Designing a minibinder against peptide deformylase

The target is peptide deformylase, with this sequence: MIKEILLLGNYDLYRKSSPVEEKDIDLIKQTISNLHDTLIDFRKKYNAGRAIAAPQIGVFKRLIYMYIDEPLIFINPILTFPNKEMMEVMDDCMSFPDLLVKVKRFKNCTVTYKDMNFKENSIKFEGDLSELIQHEYDHLDGILATMRAIDSKSFYFKNSV

The starting design is a 63-residue minibinder: MRGWNLRQWQRYRRTLVRAYRYAAREARENGDEMMRLQAALLHVAIGYVDMKIAETRAREAAQ

Predicted complex (target, then binder):
Amino acid sequence: MIKEILLLGNYDLYRKSSPVEEKDIDLIKQTISNLHDTLIDFRKKYNAGRAIAAPQIGVFKRLIYMYIDEPLIFINPILTFPNKEMMEVMDDCMSFPDLLVKVKRFKNCTVTYKDMNFKENSIKFEGDLSELIQHEYDHLDGILATMRAIDSKSFYFKNSV
Amino acid sequence: MRGWNLRQWQRYRRTLVRAYRYAAREARENGDEMMRLQAALLHVAIGYVDMKIAETRAREAAQ
Repeated sequence: MIKEILLLGNYDLYRKSSPVEEKDIDLIKQTISNLHDTLIDFRKKYNAGRAIAAPQIGVFKRLIYMYIDEPLIFINPILTFPNKEMMEVMDDCMSFPDLLVKVKRFKNCTVTYKDMNFKENSIKFEGDLSELIQHEYDHLDGILATMRAIDSKSFYFKNSV
Repeated sequence: MRGWNLRQWQRYRRTLVRAYRYAAREARENGDEMMRLQAALLHVAIGYVDMKIAETRAREAAQ
């Protein structure tokens, strides 16, 4: 089912999400279906959107759905950073499609997570995908890209001349 | 947000104003620098939504 995406200004976006437990699996299966439908609908409308976090549709569980070439599901993800190399990027968010935020992100990260069988997996991300997973991970802690803005002049709206 | 009518934009403007008032109050009363940043963002976002309201009014008036 396509769900309403929580938008900037909704304080539920600042909530810290709870860990997924094995007993939650039926909820998680339904949530993943809803995240998929919502992401694909957004992609059709905006020609953008590669991942979505469960709190963005009002499910406050530590769950990220990514779909670039094939579905990838991150249950209870943890990020680690092999070094402190940073990059300056223009972050966007489905919670306000017309906003770009200038932020600094780690160029490299490793995500450790549970798959749908609750088995531990690890992926190394670099560059653009490192930005993507850091952005989605932050939603699980109620952190928006706007909170990581370099300064108060780091907000850019489309058609804001 | 793409394809929103006037009522949808006006409803969202009210949400942003409420959020702005909260952030501005917290920044002022508690010296909260994060809330000062959020108030600055929300101020700009309200300006953007006001532009979208004006555009939508013109479009709906032209039918």

No binding was measured, and every structure and outcome here is a computed prediction.

The first trial is G3F+A45M. In the binder, loop residue G3 has no steady contact, and A45 in helix 2 only grazes target F157. Compared with the starting design, the pair is predicted to produce tighter binding. The pose shifts, with F3 resting on target Y46 and M45 on target L8, L99 and F157. Added hydrophobic contact probably helps, though neither substitution can be credited alone. Both are carried forward.

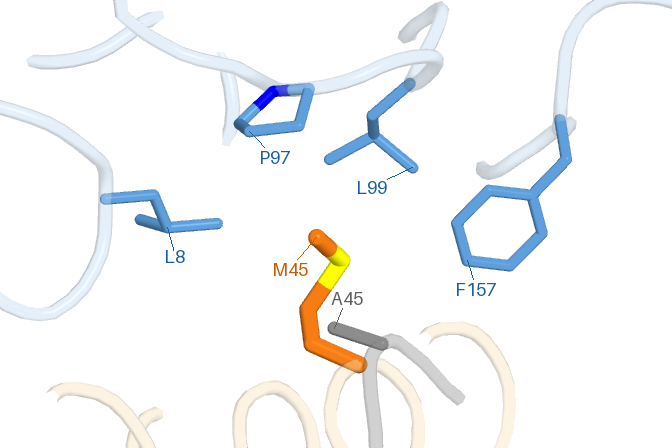
A45M beside target L8, P97, L99 and F157, with the old side chain gray, the new one orange and target residues blue. Here and below, any dashes link polar atoms that lie close in one sampled model; the text follows the consensus of the predictions, so the two can differ.

Next comes R18H+V44A. Binder R18, in helix 1, has no steady partner, while V44 in helix 2 lies against target F157. Under this variant, the modelled interaction is about the same as for the best design so far. H18 is also free of the target, and A44 just brushes F157, so full contact there seems dispensable. Neither is kept.

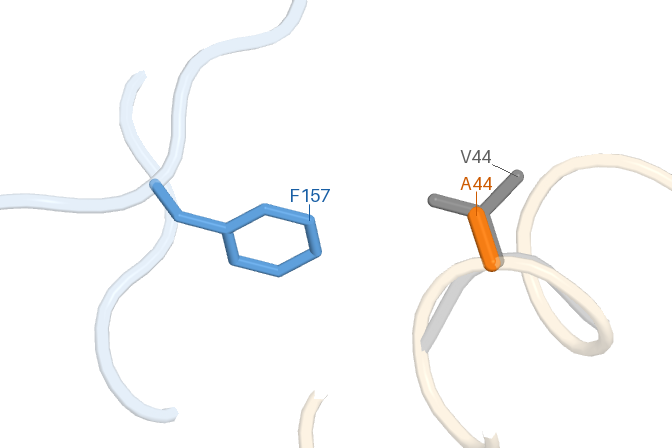
V44A beside target F157.

M1S+M45L changes the binder's first residue, which touches target N159, and the methionine against target L8, L99 and F157. Carrying these, the binder is predicted to be much weaker. S1 hydrogen-bonds to N159, and L45 keeps L8 and F157 but loses L99. Leucine's shorter reach may matter, although S1 could also be responsible. The pair is dropped.

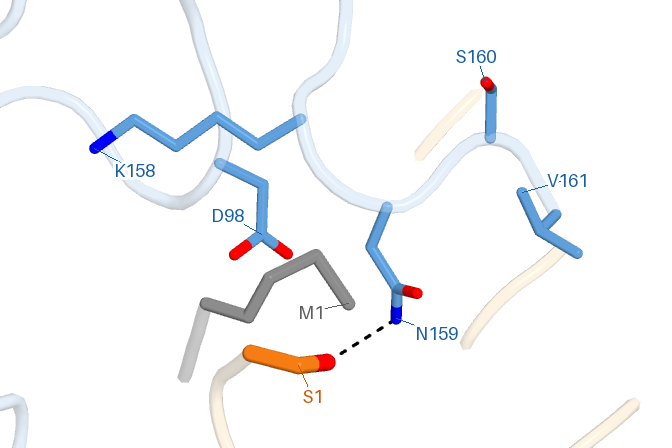
M1S with target D98 and K158 through V161.

In R2F+Q38E, the binder's loop arginine starts against target F42, Y46, P97 and D98, with hydrogen bonds to D98 and the M94 backbone. Binder Q38, in helix 2, touches target Y11 and hydrogen-bonds to target Y14. Predicted binding suffers badly. In a shifted pose, F2 only skims D98, while E38 hydrogen-bonds to target Y14 and T146. Losing the arginine's network is a plausible cause, but burying a charge at 38 could contribute. Both are discarded.

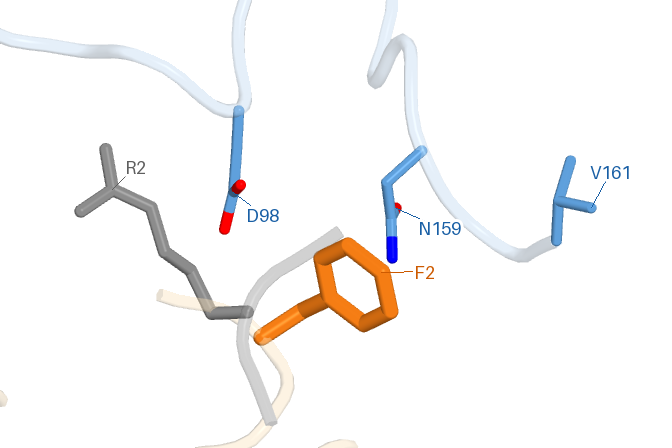
R2F near target D98, N159 and V161, with the old binder laid onto the new pose.

L42I+K52Y alters two helix 2 residues: L42 lightly touches target G9 and Y11, and K52 has no steady contact. The pair is expected to compromise affinity severely. The complex cannot be placed with confidence, so there are no contacts to explain why. Neither is kept.

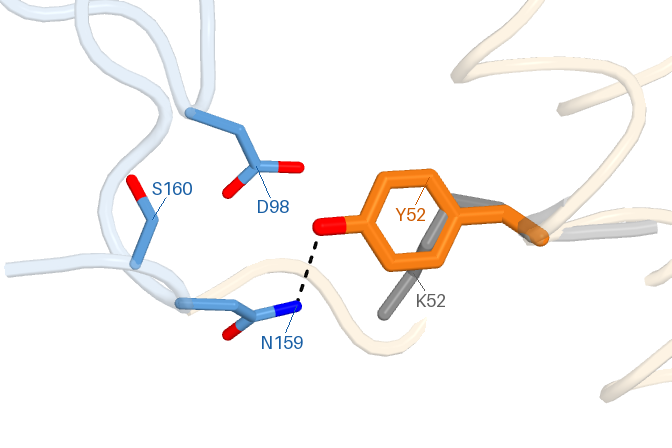
K52Y with target D98, N159 and S160.

L41I replaces a helix 2 leucine that sits against target L8, T146 and F155. It is predicted to weaken binding greatly. I41 trades L8 for target L99, the pose shifts, and binder M1 and R2 lose contacts. Isoleucine branches next to the backbone, which may make it an awkward fit here. Leucine stays.

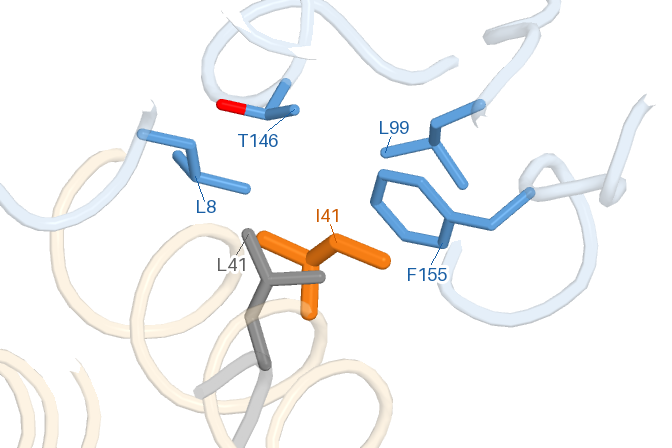
L41I among target L8, L99, T146 and F155.

R2K+T15S changes the loop arginine that spans target F42, Y46, M94, P97 and D98, along with a helix 1 threonine that grazes target G9. Compared with the best design so far, it produces far looser modelled binding. The pose shifts, S15 hydrogen-bonds to the target N10 backbone, and K2 retains just a glancing contact with Y46. Positive charge alone may not replace arginine's broad hydrogen-bonding group, though S15's role is unresolved. Both are dropped.

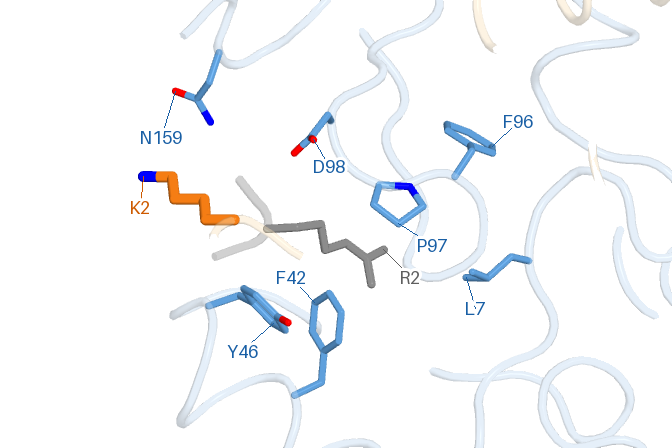
R2K with target L7, F42, Y46, F96, P97, D98 and N159.

Next is Y12H+M34Q. Binder Y12, in helix 1, covers target L7, L8 and P97 and hydrogen-bonds to the L8 backbone, while M34 in helix 2 rests on target M147. The interaction is predicted to be strongly disfavoured. H12 loses L8 entirely, and Q34 swaps packing for a hydrogen bond to the M147 backbone. Both put polar groups on hydrophobic surface, which probably costs more than it returns. Neither is kept.

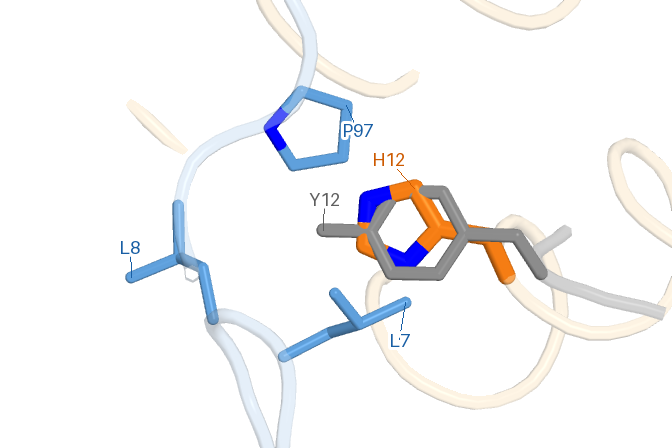
Y12H beside target L7, L8 and P97.

R18H is then tried alone, on a binder residue with no steady target contact. Carrying it, the binder is predicted to be about as strong as the best design so far. H18 finds no partner either, and a salt bridge from binder R11 to target E4 disappears at no evident cost. Arginine stays.

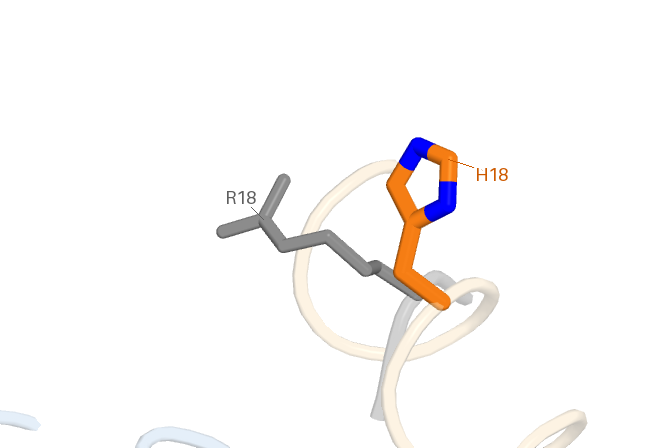
R18H, with no target residue close enough to draw.

In A19D+A40S, helix 1 residue A19 lies on target G9 and Y11, with a backbone hydrogen bond to Y11, and helix 2 residue A40 has no steady contact. Predicted binding improves. D19 still covers G9 and Y11 and adds a hydrogen bond to target Y14, while S40 brushes target S152 and F155. The pose shifts, bringing binder L16 onto target L8 and taking R2 away from target M94 and P97. The gain could come from either substitution or from this reseating. Both are carried forward.

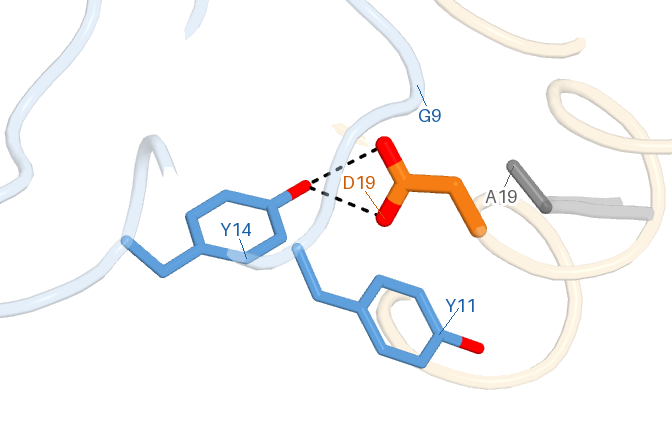
A19D beside target G9, Y11 and Y14.

L41G removes the binder side chain that now contacts target L8, L99, T146 and F155. The substitution is predicted to boost affinity. G41 hardly touches the target, but binder L37 gains target M147 and A149, and S40 settles against F155. Removing bulk may let helix 2 sit closer, which would also fit the poor result for the branched isoleucine. G41 joins the best design so far.

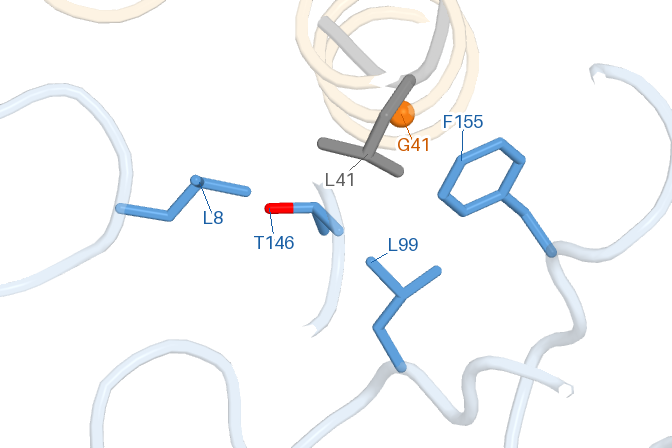
L41G among target L8, L99, T146 and F155.

L16E changes the helix 1 leucine resting on target L8. It is predicted to weaken binding sharply, and no reliable pose emerges. A likely reason is the cost of pressing a charged carboxylate against a hydrophobic side chain. Leucine stays.

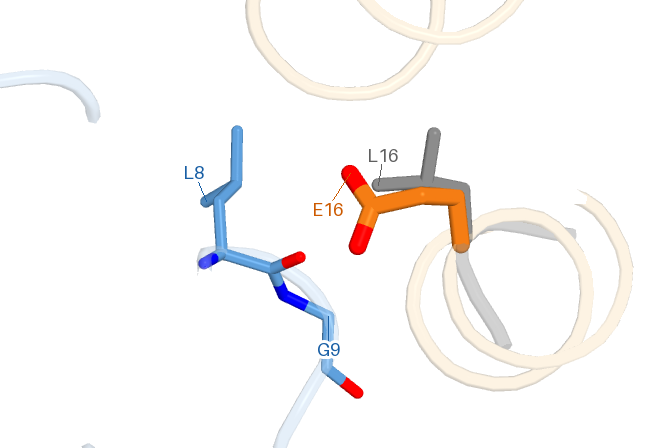
L16E near target L8 and G9, with the variant laid onto the earlier design's pose.

L37H replaces a helix 2 leucine touching target M147, A149 and D151. Compared with the best design so far, it produces roughly equivalent predicted binding. H37 keeps M147 and A149, suggesting that this spot beside a target loop tolerates some polarity. It is not adopted.

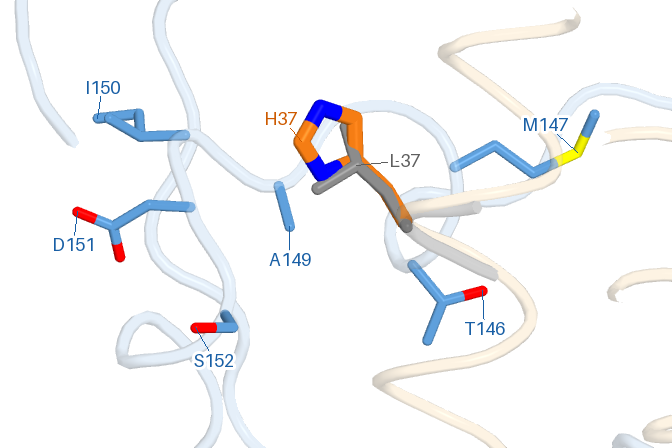
L37H beside target T146, M147 and A149 through S152.

In Y12D+Q38T, binder Y12 starts on target L7 and L8, hydrogen-bonded to the L8 backbone. Binder Q38 hydrogen-bonds to target Y14 and T146 and lies against Y14 and M147. The modelled interaction is heavily disfavoured. The binder adopts a different pose, with D12 lacking steady contact and T38 bonded to the backbone of target L79. Shortening both side chains probably removes two anchors at once. The pair is dropped.

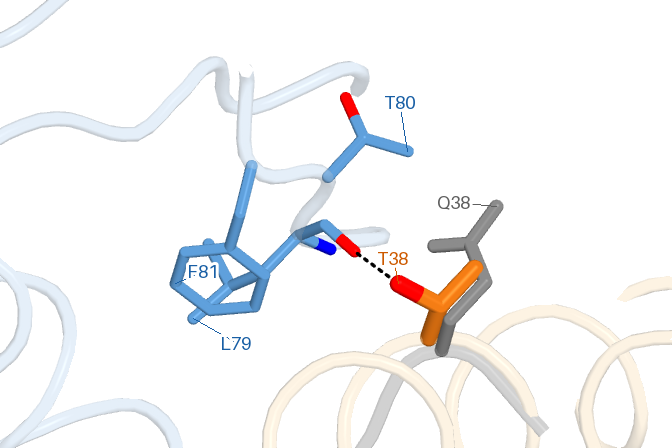
Q38T near target L79, T80 and F81, with the old binder laid onto the new pose.

V44I enlarges the binder valine lying on target F155 and F157. Carrying it, the binder is expected to be about as strong as before. I44 touches the same two rings, so the extra carbon appears to add little. Valine stays.

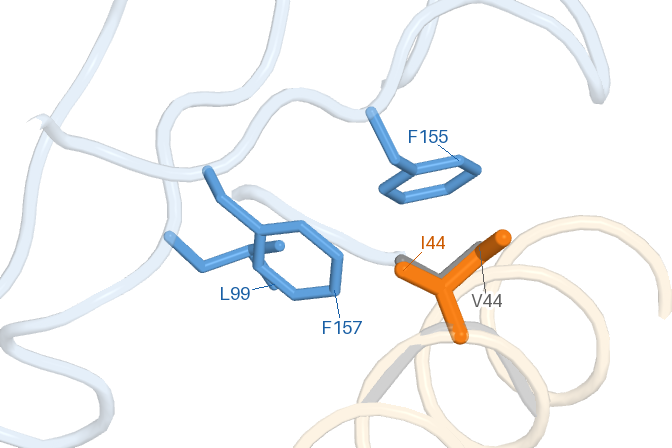
V44I beside target L99, F155 and F157.

D19A+Q38H changes both binder residues that hydrogen-bond to target Y14. D19 also touches target G9 and Y11, and Q38 reaches target T146 and M147. Predicted binding is essentially unaffected. A19 keeps only G9, while H38 preserves the hydrogen bonds to Y14 and T146. Histidine seems able to stand in for glutamine, and the aspartate's bond is either dispensable or compensated for. Neither is kept.

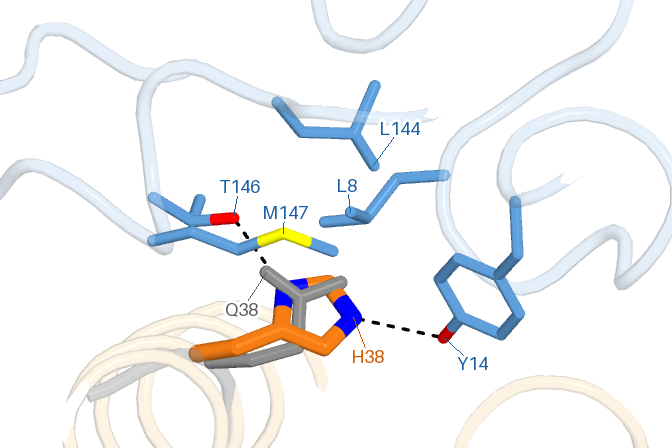
Q38H among target L8, Y14, L144, T146 and M147.

Y12F+Y22H alters two helix 1 tyrosines. Y12 covers target L7 and L8 and hydrogen-bonds to the L8 backbone, and Y22 lies on target Y11 and Y14. The pair is predicted to leave affinity about unchanged. F12 loses L8 but touches L7 and target P97, and H22 keeps Y11. A hydrophobic ring at 12 may therefore matter more than its hydroxyl. Neither is adopted.

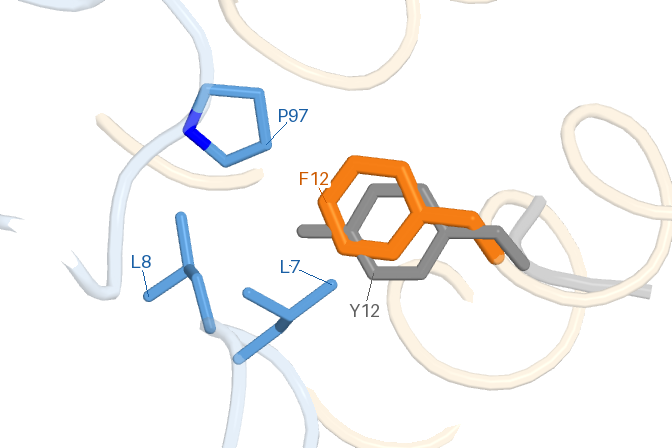
Y12F beside target L7, L8 and P97.

The best design overall carries G3F+A19D+A40S+L41G+A45M. It is predicted to bind far better than the start, with a confidently modelled interface.

Its sequence is: MRFWNLRQWQRYRRTLVRDYRYAAREARENGDEMMRLQASGLHVMIGYVDMKIAETRAREAAQ

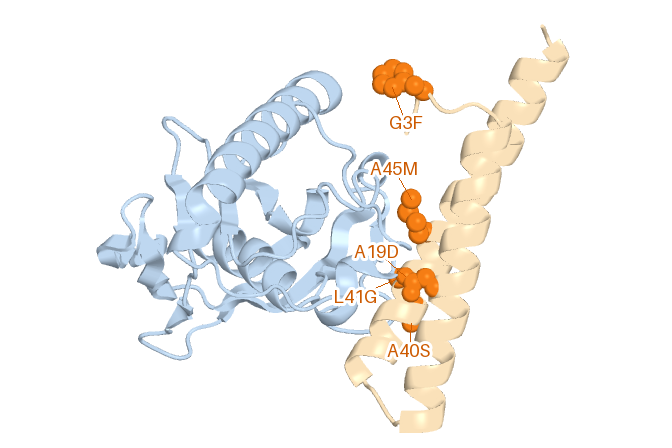
The whole final complex, with the target pale blue, the binder pale orange and side chains that differ from the start as orange spheres.

Against this target, the predictions favor hydrophobic cover for target L7 and L8: tyrosine or phenylalanine at binder position 12, leucine at 16 and probably methionine at 45. Around target Y11, Y14 and T146, they favor a ring at binder 22 and a hydrogen-bonding glutamine or histidine at 38, with aspartate at 19 compatible but apparently optional. Along target M147 and F155, they favor methionine at binder 34, leucine or histidine at 37 and small residues at 40 and 41, especially glycine at 41. Binder 44 accepts small to medium hydrophobic residues against target F157.

The clearest things to avoid are a negative charge at binder 16 and isoleucine at 41. Replacing binder R2, putting histidine or aspartate at 12, and shortening 38 also accompany large predicted losses, although only in paired substitutions.